User: Which surface of this galectin from northern pike, Esox lucius, does the 78-residue minibinder cover?

Target: MTITVKGMVKPNAKKFALNLSKGNDIALHVNPRFDEMGKKTIVCNSMIGGRWGKEERHNTYFPFIQGNPFEMKIMCTDMEFKVAVNNIQFIDFKNRIHDLASIKMLDVHCDITLTSVDIISI

Starting binder: SRKRYRVDITATVEDSDAEDEDEDEDGSEKYPVSVNAEVYRDEDGNFIYPLPLPFDQKPKPGKKRRYRYDINITEIEQ

In silico complex, binder last:
């Protein structure tokens, strides 16, 4: 299962978030932060039973550019999520819920505008 | 004057052969579908996009299925 998200980062973006959710649980939270103590960082996590899990931080590659379009691909399985932006994969995040079919919602928040979402299922 | 926005979400489904055509030149079928999808604004004025995921829906054997949401935000007057 592959989700392709296309959108535009706002010119003065501070942060945005993308969530794949099962009810109130979040299987994948991807949170680009454009200025965290002067650094650009992408934080990934999950929320299960109202509790955030262990953060996974990506400090060495930040493909989102304020004011520019982006294309994000998420390859989803029962075991993991693989995230690529503009055709460069740089995130692997374990699926802590282990049941892809139970994930019913994609939420996108904050400093982007979406233009399309494609979901390819085989 | 105040700016107002219309947010239109168009959802379509396209079924195609898992790889190649089955001799039909089109090889795929595309049709609109109804989805319960809304976009709204939070207290800070950011757009929030809660889009349903069809992970529990499987295509017919030998087919792959593509769901597409097209999101169009249009400034309107009045």

Model: It covers mainly two strands near the target's C-terminus. The binder's strand 4 pairs with the target's Lys104 to Val108, and its strand 5 with Thr115 to Ser121. A binder loop between them reaches a hydrophobic patch around the target's Met1, Ile3 and Leu100. All structures and binding effects here are computed rather than measured, so they may be mistaken.

User: What would you expect from a first step of Leu51→Ile + Phe55→Trp + Ile71→Leu in the binder?

Model: Expect roughly unchanged binding. Ile51 and Leu71 keep their backbone hydrogen bonds and touch more of the target. The bulkier Trp55 gives up the target's Ile3 and Cys76 but hydrogen-bonds to the backbone of Leu100 and Ile103, while the binder's Asp56 loses its salt bridge. Gains and losses may cancel. The starting design remains the current lead.

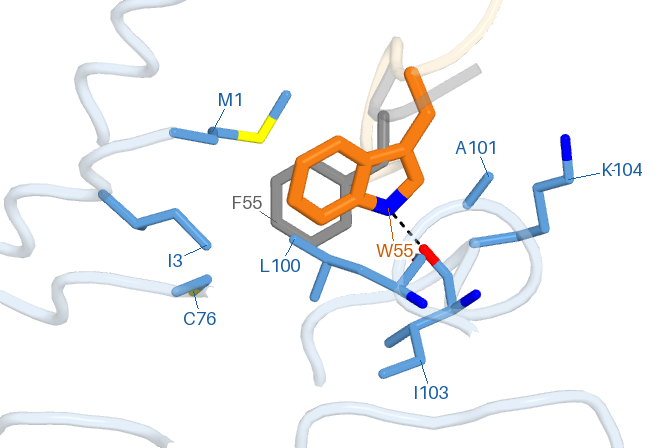
Phe55→Trp by the target's Met1, Ile3, Cys76 and Leu100, with the old side chain gray, the new one orange and target residues blue. The close-ups each come from a single predicted structure, whose polar contacts are dashed; a bond that most other predictions lack is treated as absent in the text.

User: Is the Tyr67→Leu variant a weaker or stronger partner for the target?

Model: Stronger, the prediction suggests, and it becomes the current lead. Like the tyrosine, Leu67 lies against the target's Ile119 and shares backbone hydrogen bonding with it. The binder's Pro54 also reaches the target's Met1. A compact aliphatic side chain may fit beside isoleucine more easily, though the contacts change too little to establish that.

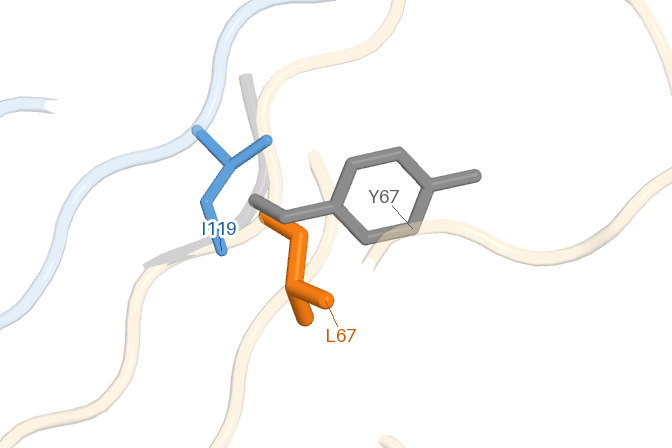
Tyr67→Leu beside the target's Ile119.

User: True or false: with Phe47→Met, the binder no longer binds as well as the current lead.

Model: True, it is predicted to bind less well, so Phe47 stays. The ring rests on the target's Thr113, whereas methionine only grazes Val108, His109 and Cys110. The binder's Tyr49 loses Thr113 too, although Ile71 gains contacts. The rigid ring may brace this end of the interface better than a flexible chain.

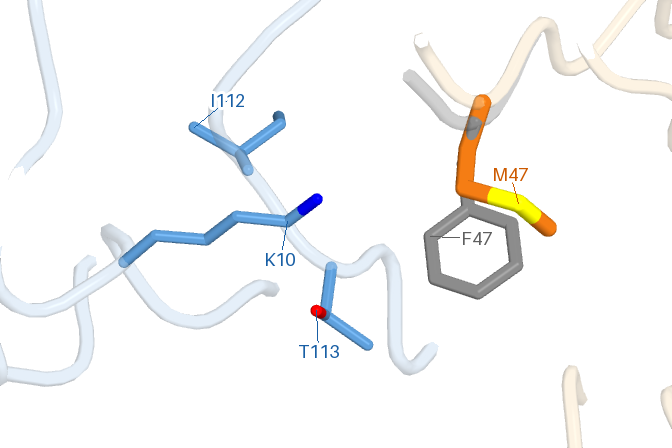
Phe47→Met near the target's Lys10, Ile112 and Thr113.

User: State whether Pro52→Gly is favourable or unfavourable for binding.

Model: Unfavourable in the model, and it is dropped. Pro52 sits against the target's Met105, which glycine hardly reaches. The binder's Tyr49 also loses its hydrogen bond to the target's Leu114. Removing the ring plausibly costs both packing and stiffness where strand 4 enters the loop.

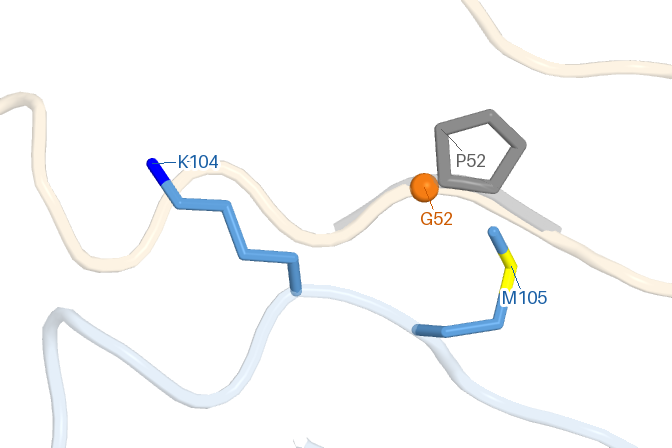
Pro52→Gly beside the target's Lys104 and Met105.

User: What would you expect if Phe47→Leu + Arg65→Ala + Ile71→Met were applied?

Model: Expect much weaker binding, so the current lead stands. There, Phe47 touches the target's Thr113, Arg65 pairs through its backbone with Ser121, and Ile71 lies on Leu114 while pairing with Thr115. The variant cannot be placed reliably on the target, so its contacts are unknown and no single mutation can be blamed.

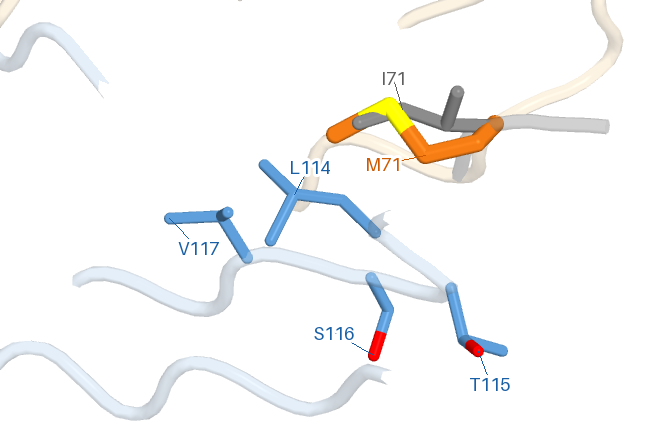
Ile71→Met by the target's Leu114 to Val117.

User: Does Pro52→Ile make a weaker or stronger partner?

Model: Weaker, according to the prediction, and proline is retained. Isoleucine has plenty of hydrophobic surface, yet it loses the contact with the target's Met105 and only brushes Lys104 and Ile119. Since glycine also falls short, the position seems to depend on proline's particular shape or backbone restraint.

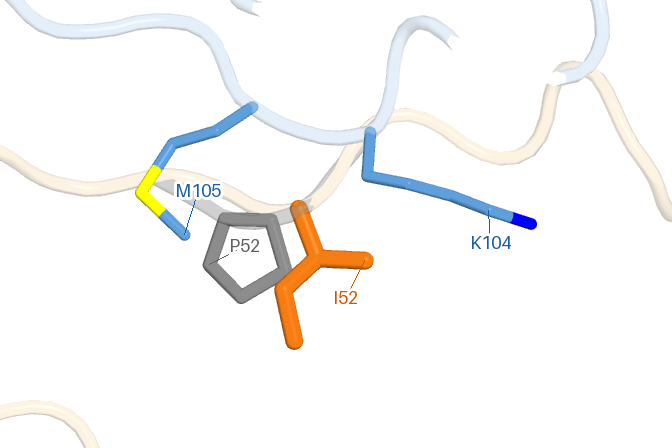
Pro52→Ile beside the target's Lys104 and Met105.

User: True or false: Leu51→Tyr leaves the binder less able to hold the target.

Model: True, computed binding is weaker, and Leu51 stays. Leucine nestles against the target's Leu106 and Val117, while tyrosine finds no lasting contact and the binder shifts. The binder's Leu53 now pairs with the target's Leu106 instead of Lys104, and Tyr49 loses its pairing with Val108. The ring is probably too large for the space, pushing the strand out of register.

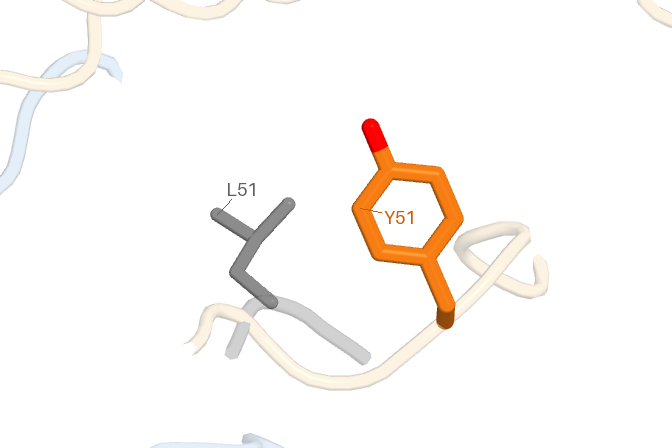
Leu51→Tyr, with the old binder laid onto the new pose and no target residue near enough to draw.

User: Is Asp56→Gly favourable or unfavourable?

Model: Neither; it looks neutral in the model and is not adopted. Asp56, in the loop, forms a salt bridge with the target's Lys104, and glycine merely skims that residue and Ala101. The bridge seems to add little, as is common when charges pair in competition with water.

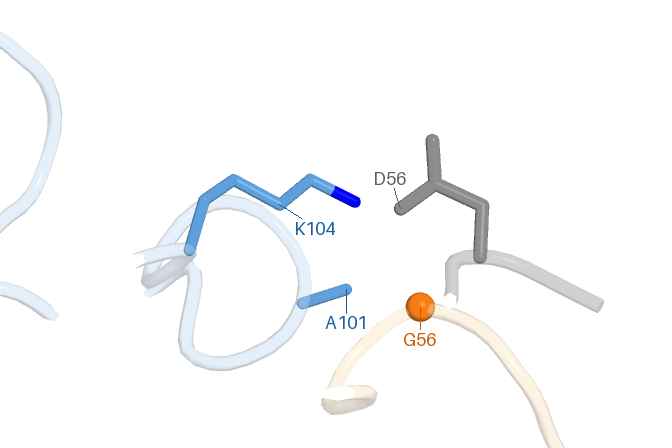
Asp56→Gly near the target's Ala101 and Lys104.

User: What would you expect from Arg65→Glu + Arg66→Ile + Arg68→Leu?

Model: Expect far weaker binding, likely, and the current lead is unchanged. Its Arg66 and Arg68 both form salt bridges with the target's Asp118, and Arg65 pairs with Ser121. The variant yields no trustworthy arrangement on the target. Stripping positive charge from a strand facing an aspartate is a plausible cause, but the mutations cannot be judged separately.

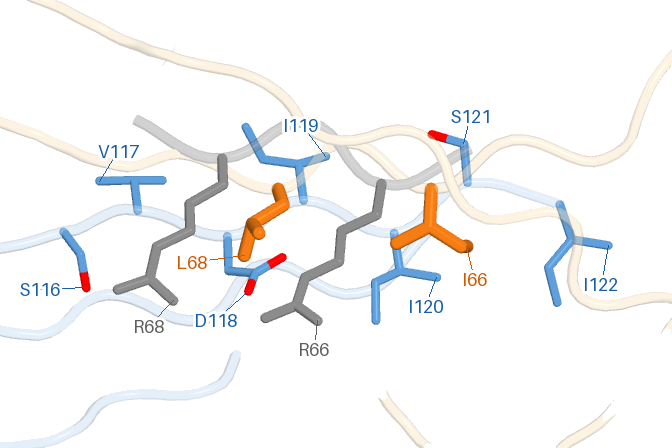
Arg66→Ile + Arg68→Leu laid onto the earlier pose, along the target's Ser116 to Ile122.

User: Is the Tyr49→Leu variant a weaker or stronger partner?

Model: Weaker, it appears from the model, so tyrosine is kept. Tyr49 spans the target's Val108, Thr113 and Leu114 and hydrogen-bonds to the Leu114 backbone. Leucine preserves the strand pairing with Val108, but its side chain reaches only Leu114. This site apparently rewards a broad ring with a polar tip.

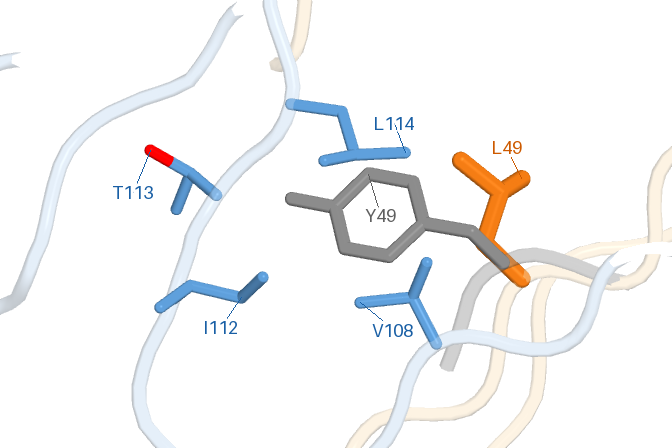
Tyr49→Leu among the target's Val108, Ile112, Thr113 and Leu114.

User: True or false: with Pro50→Gly, the binder no longer matches the current lead.

Model: False; it is predicted to bind better and becomes the current lead. Both residues make only glancing contact with the target's Met105 to Asp107. Elsewhere, the binder's Asn46 gains hydrogen bonds to the target's Lys10 and Asp111, and Phe55 gains contact with Ile3, while Pro54 leaves Met1. Proline lacks a backbone NH and fits poorly in mid-strand, so removing it may let strand 4 settle.

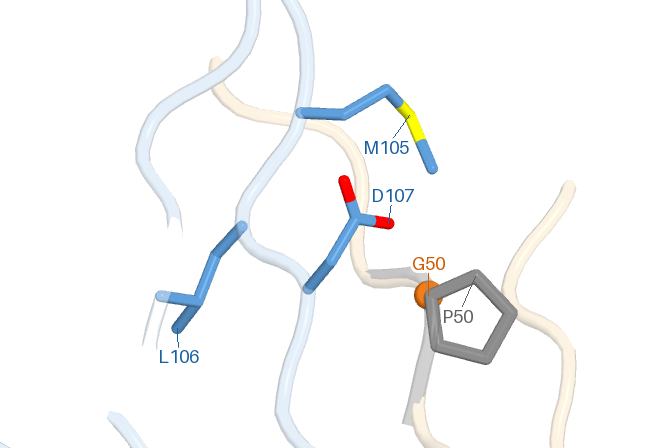
Pro50→Gly opposite the target's Met105, Leu106 and Asp107.

User: State whether Ile48→Val is favourable or unfavourable.

Model: Neither, by prediction, and Ile48 remains. Both side chains lean on the target's His109, and both have the beta-branching that suits a strand. Isoleucine's extra carbon seems to contribute little.

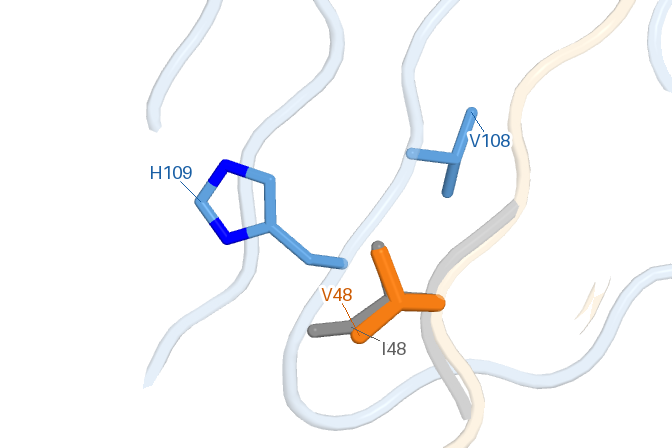
Ile48→Val by the target's Val108 and His109.

User: What would you expect if the binder took Asp15→Ile + Glu19→Asp + Arg66→Lys?

Model: Expect stronger binding, probably, and all three pass into the current lead. Position 15, in strand 1, and position 19, in a loop, have no persistent target contact before or after. Lys66 lies against the target's Asp118 and Ile120 but lacks the arginine's salt bridge. These contacts do not explain the gain, and no one mutation can take the credit.

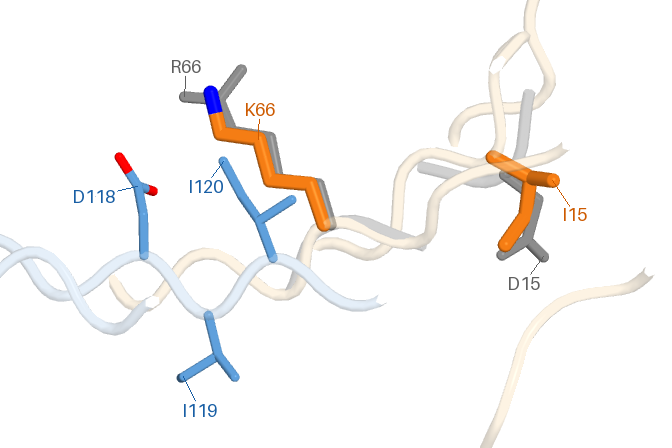
Arg66→Lys and Asp15→Ile, with the target's Asp118, Ile119 and Ile120.

User: On this new background, does Ile48→Val make a weaker or stronger partner?

Model: Apparently neither, in the model, so the current lead keeps isoleucine. Valine again preserves the contact with the target's His109, suggesting that either branched side chain serves.

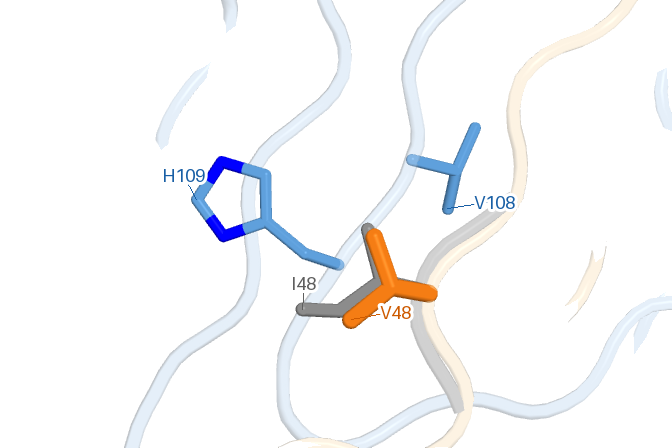
Ile48→Val next to the target's Val108 and His109.

User: True or false: Phe47→Ile + Tyr49→Gln + Phe55→Trp binds less well than the current lead.

Model: True, predicted binding is far weaker, and the set is discarded. Position 47 has only faint contact either way. Gln49 keeps its backbone pairing with the target's Val108 but loses all of tyrosine's side-chain contacts. Phe55 fills the hydrophobic patch, whereas Trp55 scarcely meets Ala101, and the binder's Asp56 loses its salt bridge. Losing both aromatic anchors probably matters, but Trp55 is tolerated in the first step's combination, so it cannot be singled out.

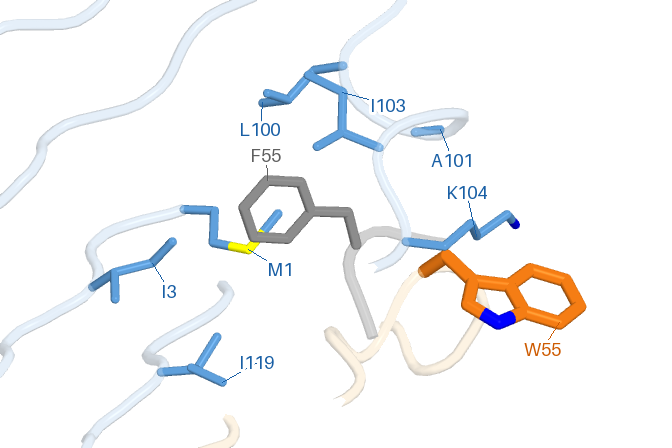
Phe55→Trp near the target's Met1, Ile3, Leu100, Ala101 and Ile103.

User: Is Ile48→Val + Gly50→Lys + Lys66→Arg favourable or unfavourable?

Model: Neither; the computed effect is neutral, and the current lead stays. Val48 still touches the target's His109, Lys50 adds a salt bridge to Asp107, and Arg66 restores one to Asp118. Meanwhile the binder's Asn46 loses its hydrogen bond to the target's Asp111. The added charge pairs bring no evident net gain, though effects could be offsetting one another.

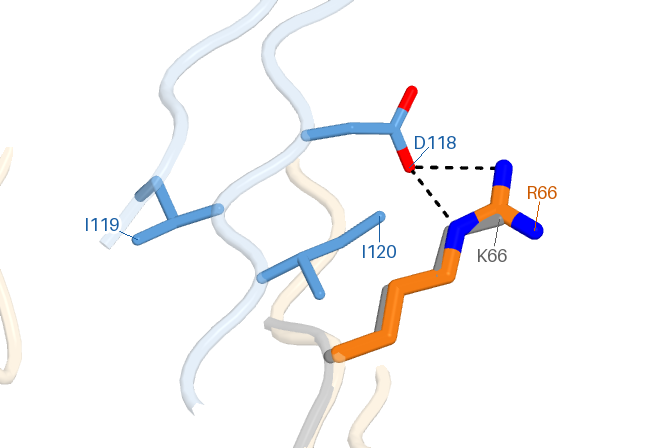
Lys66→Arg beside the target's Asp118, Ile119 and Ile120.

User: Which design comes out best overall?

Model: The one carrying Asp15→Ile + Glu19→Asp + Pro50→Gly + Arg66→Lys + Tyr67→Leu. It is predicted to bind far better than the start, with a confidently modelled interface.

Final binder: SRKRYRVDITATVEISDADDEDEDEDGSEKYPVSVNAEVYRDEDGNFIYGLPLPFDQKPKPGKKRKLRYDINITEIEQ

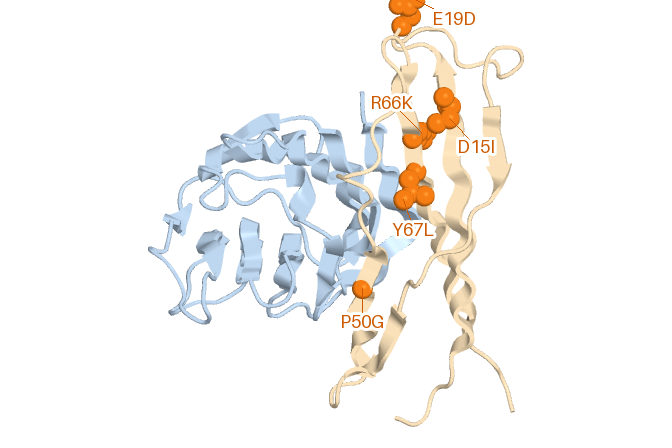
The whole final complex, with the target pale blue, the binder pale orange and the side chains that differ from the start as orange spheres.

User: What does this target want from a binder?

Model: The predictions favour two strands paired in register with the target's own, with hydrophobic side chains between them. The binder's positions 49, 51 and 53 supply backbone hydrogen bonds on one side, and 65, 67, 69 and 71 on the other.

They favour tyrosine at 49, reaching the target's Leu114 backbone, a leucine-sized residue at 51, proline at 52 against Met105, and leucine over tyrosine at 67 against Ile119. The binder's Leu53 and Phe55 cover the hydrophobic patch, and its Tyr69 and Ile71 lie on the target's Val117 and Leu114. Phenylalanine is preferred at 47, either isoleucine or valine serves at 48, and glycine beats proline at 50.

Individual salt bridges seem to matter little, though keeping positive charge facing the target's Asp118 looks prudent. The predictions argue against a bulky ring at 51, losing the ring at 47, 49 or 52, and replacing the arginines of strand 5 all at once with acidic or hydrophobic residues.